A nanobody for a flavoprotein-like C-terminal domain

The surface this nanobody covers is mostly helical, with a mix of hydrophobic and polar side chains. It belongs to a fumarate reductase/succinate dehydrogenase flavoprotein-like C-terminal domain-containing protein from the Patescibacteria group. Every structure and outcome here is a computational prediction, not an assay result.

Target sequence: MIRQQLQKLMWEKVGIVRRRRYLKEALKQIKKWEKQKVEDMELRNMLLVSRLIVESALKRKKSLGCHYVL

Starting binder: QVQLQESGGGLVQAGSSLRLACAATGSPLSIYATGWYRQAPGKQRGMVAIITADGFLIYADSVKGRFTISRDNAKNTVYLQMNSLKPEDTATYYCHAFRLYGSSRSGGLGNYWGQGTQVTVSS

Structure prediction before any mutation:
Amino acid sequence: MIRQQLQKLMWEKVGIVRRRRYLKEALKQIKKWEKQKVEDMELRNMLLVSRLIVESALKRKKSLGCHYVL
Amino acid sequence: QVQLQESGGGLVQAGSSLRLACAATGSPLSIYATGWYRQAPGKQRGMVAIITADGFLIYADSVKGRFTISRDNAKNTVYLQMNSLKPEDTATYYCHAFRLYGSSRSGGLGNYWGQGTQVTVSS
């Protein structure tokens, strides 16, 4: 389900290696989920937070040397 | 597990300042993306400010230049300095801590909320 898929997406594309290509892929998928009717208010908030974190990481000129920890 | 306790809310006049604090126990906030959200009656809960574990700051457009988020790792506390308060800032303010567990692909999300503190700004 979306909750488990979000956890996996954030781990694989955001949490381990901060490549811009992976961040863009994560952002695209999160936006797709946000467009769906998600009735779980907690999941909607998790999607919002995850999108904002990814968007902010994309605004940086270079990736930091450590993992991006949520 | 982390437990979050907000403080610092109150009733103030427009133009005043308040400082909210979110004190945490159980885990260091330095490993979380920690932030403030607010919810006014009849509205959805919205992001106000976030500080990431590595110190990156995110603000809602409506509060940029007026609010400042910070973290004191020694006190395990995140603060929100709110200046130039407006009636539209009236809301319940919630502290939020969010983390993916990085040592296991099967690890769960850390997703914790405080109980909220009321901020009321009168004209």
């Amino acid at each position: 389900m979306i909750r488990q898929q979000l956890q996996k997406l954030m781990w694989e594309k955001v949490g381990i290696v901060r490549r811009r290509r992976y961040l863009k892929e994560a952002l695209k998928q999160i936006k797709k989920w946000e467009k769906q009717k998600v009735e779980d208010m907690e999941l909607r908030n998790m999607l919002l937070v995850s999108r904002l974190i990814v968007e902010s990481a994309l605004k940086r000129k270079k990736s930091l040397g450590c993992h991006y920890v949520l | 597990q982390v437990q979050l306790q907000e403080s610092g809310g109150g009733l103030v006049q427009a133009g005043s300042s308040l400082r909210l604090a979110c004190a945490a126990t159980g885990s260091p906030l330095s490993i979380y993306a920690t932030g403030w959200y607010r919810q006014a009656p009849g509205k959805q809960r919205g992001m106000v400010a976030i500080i990431t574990a590595d110190g990156f700051l995110i603000y809602a457009d409506s509060v940029k230049g007026r609010f400042t988020i910070s973290r004191d790792n020694a006190k395990n506390t995140v603060y929100l300095q709110m200046n130039s308060l407006k009636p539209e800032d009236t809301a319940t303010y919630y502290c939020h801590a969010f983390r993916l567990y990085g040592s296991s692909r099967s690890g769960g999300l850390g997703n914790y909320w405080g109980q909220g503190t009321q901020v009321t700004v009168s004209s």

Residues are numbered sequentially along each chain, not by an antibody scheme. Each design is built from the best so far, called the reference, and compared with it.

The first design makes the swap F56W in CDR2. The starting binder has no reliable placement on the target, so F56 has no known partners. The variant is predicted to perform on par with the reference. It also fails to settle into a clear pose, leaving no contacts to interpret, and F56 stays.

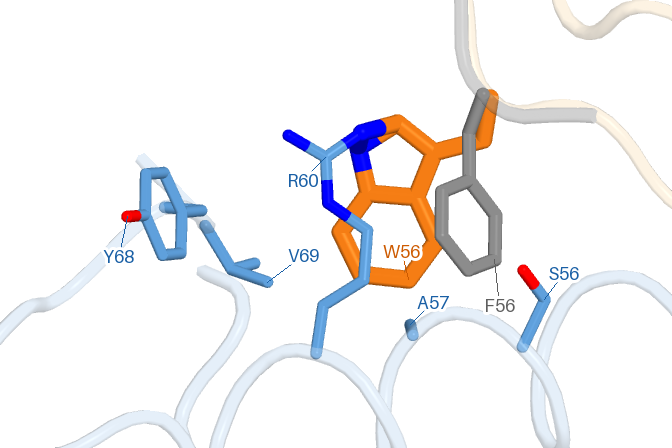
F56W with target S56, A57 and R60, showing the old side chain in gray, the new one in orange and target residues in blue. Dashes in these pictures mark polar contacts in a single prediction; only those that persist from model to model count as bonds in the text.

Next comes I58H, also in CDR2, where the isoleucine likewise has no assignable contacts. Incorporating it is predicted to boost affinity. The binder now takes a defined pose, with H58 against target L52. A more polar side chain may suit this position, though there is no earlier pose to compare. This becomes the reference.

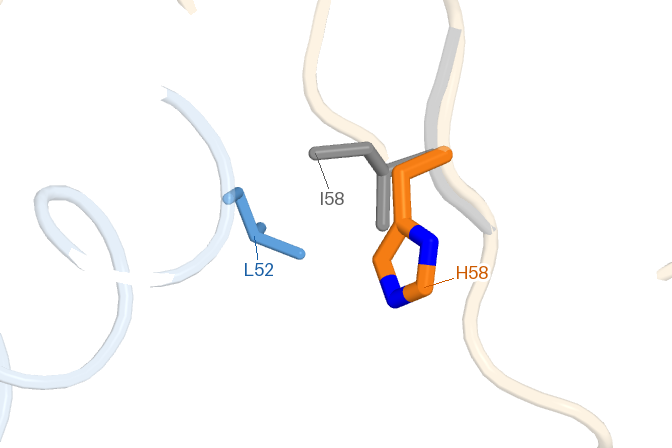
I58H beside target L52, with the old binder laid onto the new pose.

F98M/N111Y changes CDR3, where F98 rests on target M46, V49 and I53, and N111 hydrogen bonds to target E42. This design is expected to bind much like the reference. The pose shifts: M98 meets target N45, M46 and V49, and Y111 lies against E42 and M46 without the hydrogen bond. Binder I50 and F56 reach target L48 and K59, respectively. Gains and losses may cancel, and neither swap is kept.

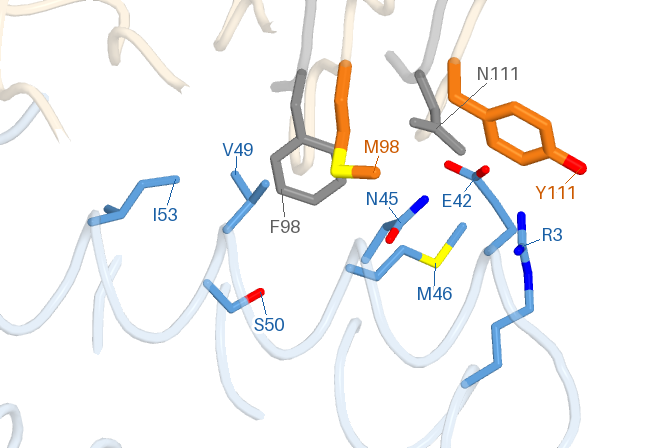
F98M/N111Y with target E42, N45, M46, V49 and I53.

Y101F removes the hydroxyl from a CDR3 ring that touches target G15. Predicted binding moves neither up nor down. F101 still touches G15 and adds target W11, while binder F56 reaches target K59. The hydroxyl seems dispensable, but Y101 stays.

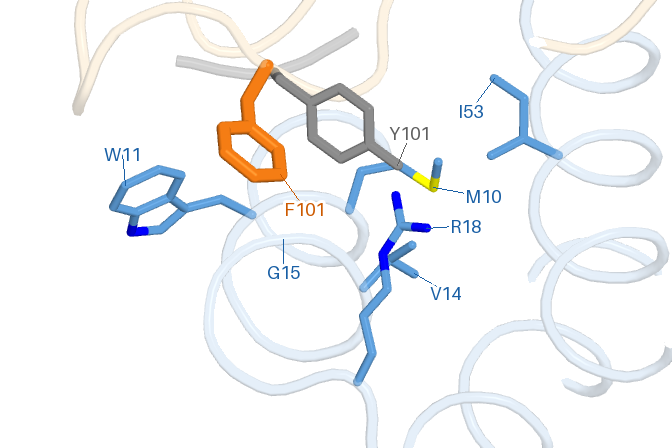
Y101F with target M10, W11, V14 and G15.

I50K/Y101I replaces CDR2's I50, which sits against target L52, and the tyrosine beside target G15. The computed verdict is a large loss. No dependable pose remains, and both swaps are dropped. A charge next to leucine could be costly, as could losing the ring at 101, but the two effects cannot be separated.

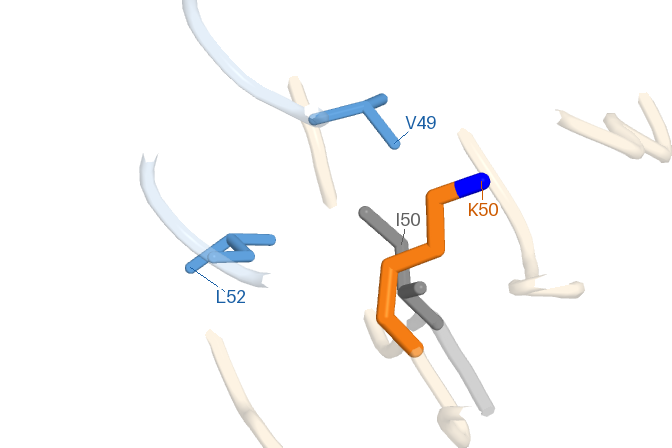
I50K with target V49 and L52.

L100F enlarges a CDR3 leucine that contacts target M10. Against the target, this variant is predicted to outperform the reference. F100 spans target L6, Q7 and M10, and binder T52 and F56 gain contacts with target S56 and K59, respectively. The broad ring probably covers this helical patch more fully than leucine does. L100F is carried forward.

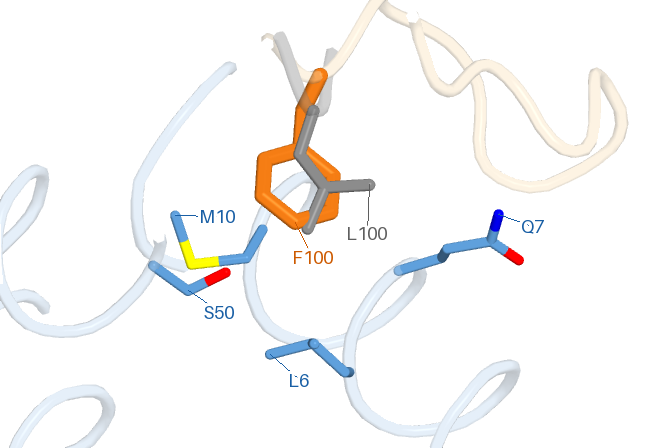
L100F with target L6, Q7, M10 and S50.

F56G/H58S shrinks two CDR2 residues: F56, which leans on target S56 and K59, and H58, which touches target L52. Incorporating the pair raises predicted affinity. The G56 backbone hydrogen bonds to target S56, S58 keeps the L52 contact, and binder T52 gains target I53. Less bulk may let the loop sit closer to the helix, although neither swap can take the credit alone. Both enter the reference.

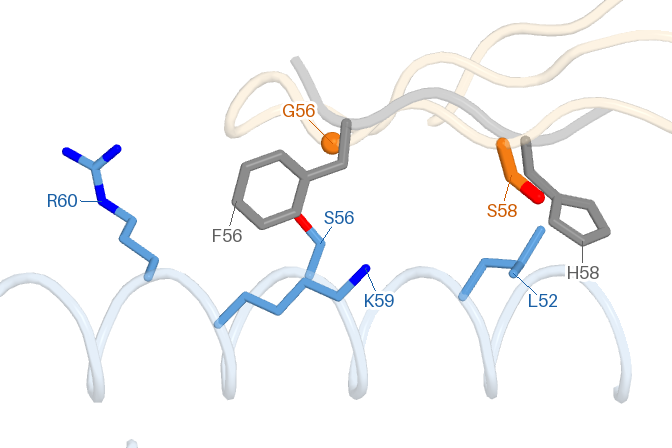
F56G/H58S with target L52, S56, K59 and R60.

D54T alters a CDR2 aspartate that hydrogen bonds to target S56 and lies against target R60. The modelled binder holds the target more loosely. T54 preserves both contacts, but binder T52 loses target I53. Removing a negative charge near target R18 and R60 is a plausible cause, and D54 stays.

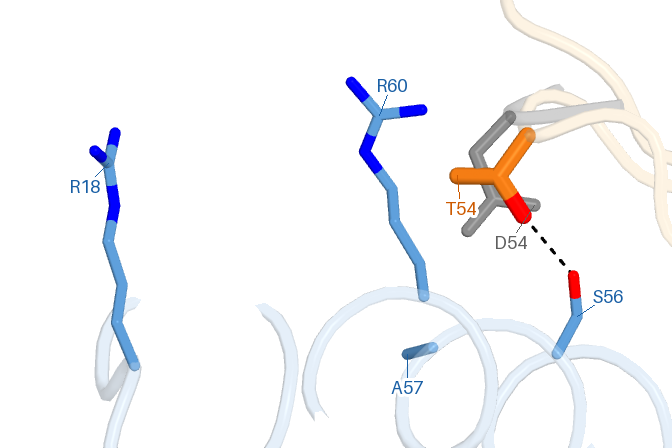
D54T with target R18, S56, A57 and R60.

In F98L/F100V, the outgoing CDR3 rings are F98, on target M46 and V49, and F100, on target L6, Q7 and M10. Predicted binding goes sharply downward. L98 retains its partners, but V100 reaches only M10, and binder G56 loses its backbone bond to target S56. The short valine is the likelier culprit, though it is not tested alone. The pair is discarded.

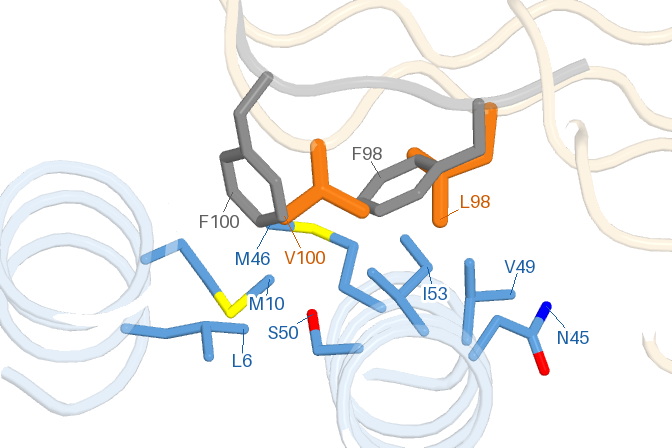
F98L/F100V with target L6, M10, M46 and V49.

S103N lengthens a CDR3 serine in contact with target W11. The computed verdict is neutral. Asparagine touches the same tryptophan and apparently adds nothing, so S103 remains.

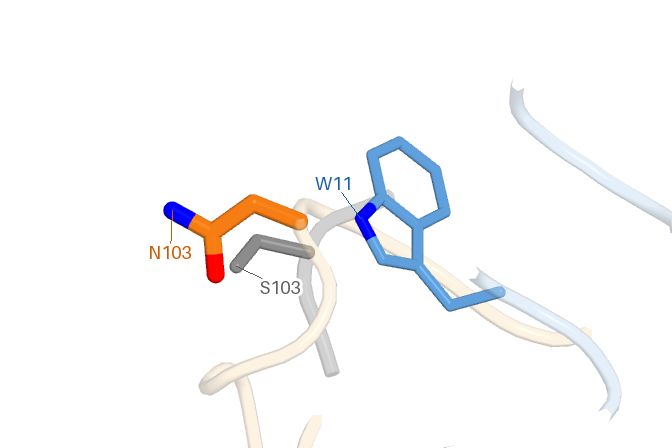
S103N beside target W11.

G102L gives a side chain to a CDR3 glycine that only grazes target W11. The variant is predicted to perform about as well as the reference. L102 contacts target G15, and the backbones of binder L102 and S104 hydrogen bond to W11. These added contacts do not explain the flat result, and the swap is not kept.

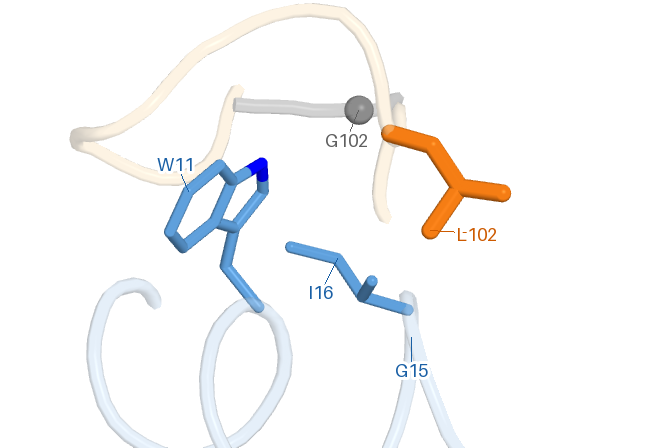
G102L with target W11, G15 and I16.

S58P replaces the CDR2 serine lying against target L52. Incorporating it is expected to reduce affinity. Proline still touches L52, and binder F98 and W113 gain target I53 and N45, respectively. However, binder I50 leaves target L52, T52 leaves target I53, and G56 loses its bond to target S56. Proline's constrained backbone probably disturbs the seating of CDR2, and S58 stays.

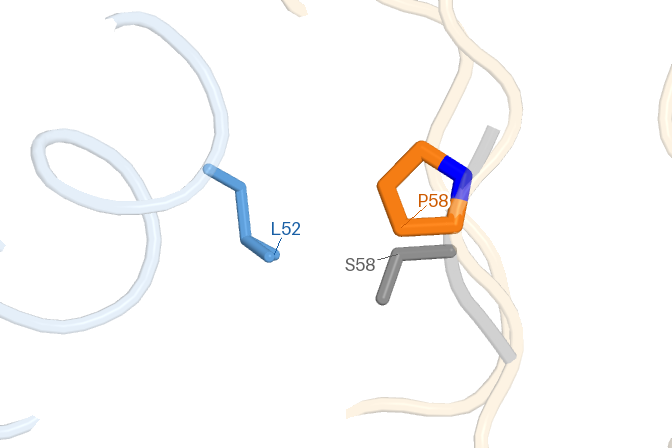
S58P beside target L52.

S104F puts a ring on a CDR3 position with no lasting target contact. In the prediction, it binds much as the reference does. The phenylalanine finds no steady partner either, which likely explains the result, and it is set aside.

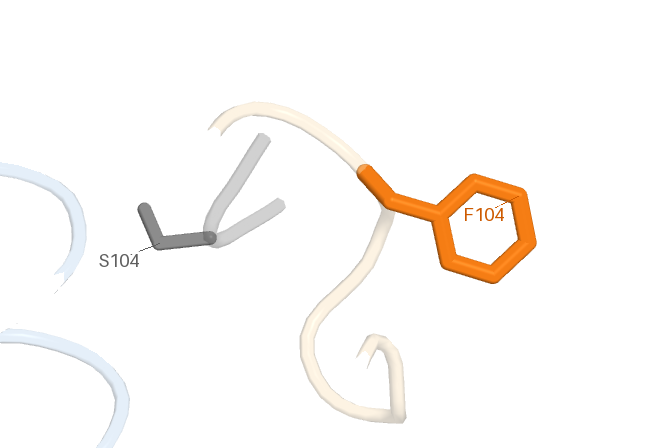
S104F, with the old binder laid onto the new pose and no target residue near enough to draw.

T52I/R105S involves CDR2's T52, which touches target I53 and S56 and hydrogen bonds to the latter, and CDR3's R105, which has no consistent partner. Predicted binding falls steeply. I52 contacts target L52 and I53 but has no hydroxyl to offer S56, and S105 remains unengaged. Binder G56 loses its S56 bond and A33 loses target I53, while binder R45 and I50 pick up target M41 and L48, respectively. The lost hydrogen bonds suggest T52I is responsible, without isolating it. Neither swap is kept.

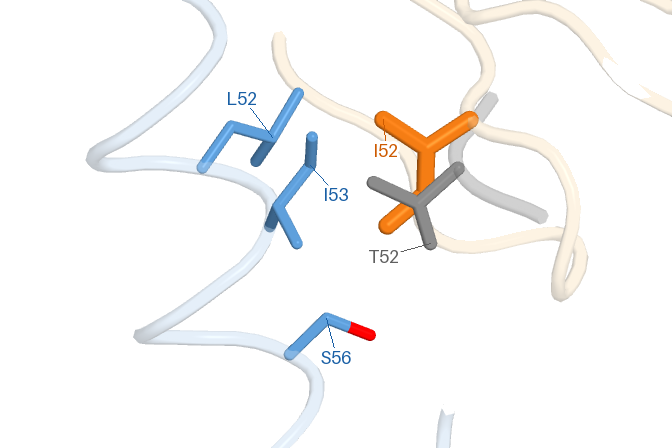
T52I with target L52, I53 and S56.

F98L/L109I changes two CDR3 residues: F98, against target M46 and V49, and L109, against M46. The computed verdict is a gain. L98 holds the same partners, while I109 extends to target R3 and Q7 as well. The binder's Y101 backbone now bonds to target Q7, N111 meets target M46, and framework W113 meets target E42. Together the swaps seem to seat CDR3 more snugly, and both are carried forward. This also strengthens the suspicion that valine was the problem in F98L/F100V.

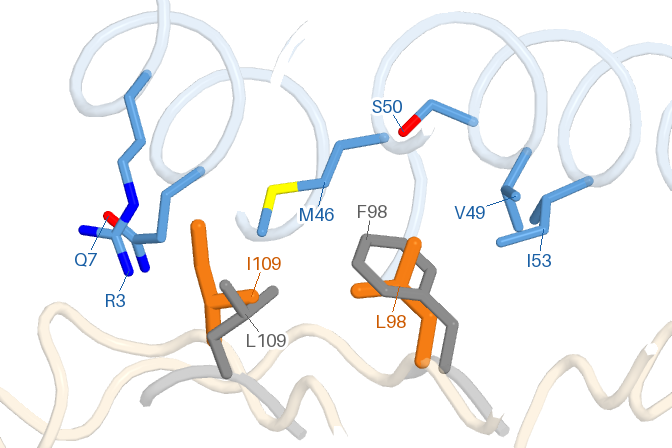
F98L/L109I with target R3, Q7, M46 and V49.

G56H/F100L replaces the glycine whose backbone bonds to target S56 and the ring covering target L6, Q7 and M10. The variant is predicted to perform far worse than the reference. H56 touches S56 without the bond, and L100 contacts target M10, M46 and S50. Binder T52 loses its own S56 bond, and both it and A33 lose target I53. New contacts with target L48, L52 and N45 do not compensate. Each swap runs against an earlier improvement, so both may contribute, and both are dropped.

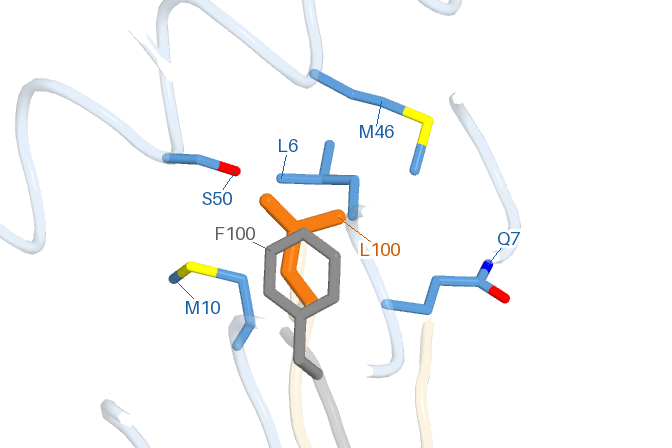
F100L with target L6, Q7, M10, M46 and S50.

F100Y adds a hydroxyl to that same ring on target L6, Q7 and M10. Incorporating it leaves predicted affinity about the same. Y100 touches target Q7, M10 and M46 and hydrogen bonds to target S50, but gives up L6. Backbone bonding to Q7 passes from binder Y101 to G102 and S104, and S103 touches target W11, while I109 loses target R3 and N111 loses M46. It looks like an even trade, and F100 stays.

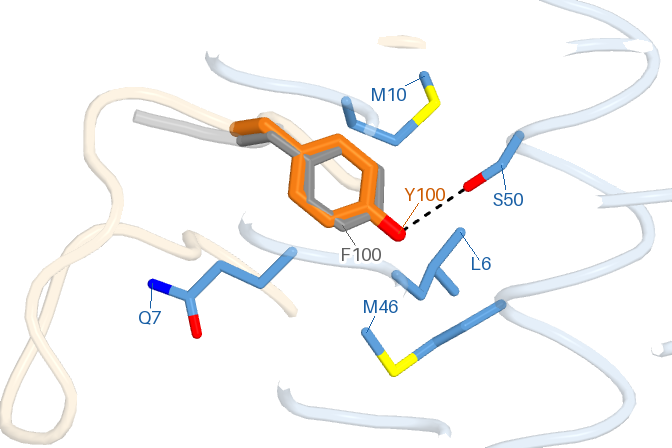
F100Y with target L6, Q7, M10, M46 and S50.

The best design overall is F56G/I58S/F98L/L100F/L109I. It is predicted to bind far better than the start, and its interface is modelled with confidence.

Final binder: QVQLQESGGGLVQAGSSLRLACAATGSPLSIYATGWYRQAPGKQRGMVAIITADGGLSYADSVKGRFTISRDNAKNTVYLQMNSLKPEDTATYYCHALRFYGSSRSGGIGNYWGQGTQVTVSS

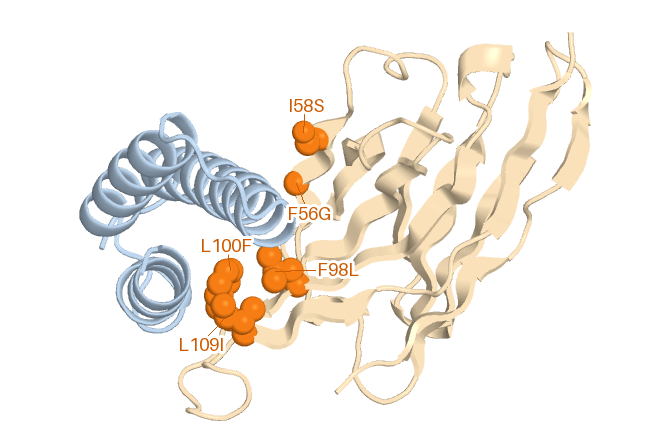
The final complex, with the target in pale blue, the binder in pale orange and side chains that differ from the start as orange spheres.

For this target, the predictions favor a compact, polar CDR2 around target S56. Binder T52, D54 and the G56 backbone all hydrogen bond to that serine, and D54 also forms a salt bridge with target R18. Beside them, binder I50 and a small S58 cover target L52, and CDR1's A33 meets target I53.

In CDR3, they favor an aromatic ring at 100, phenylalanine or tyrosine, against target Q7 and M10, and the aliphatic pair L98 and I109 around target M46. Binder N111 and W113 hydrogen bond to target E42, while the unvaried framework residues Y37 and M47 meet target N45 and L48, respectively. The single swaps tried at binder positions 101 to 104 bring no predicted benefit.

The predictions disfavor proline at binder position 58, threonine in place of the acid at 54, and smaller aliphatic side chains at 100. Lysine at 50, isoleucine at 52 and histidine at 56 are also suspect, though each appears only alongside another swap.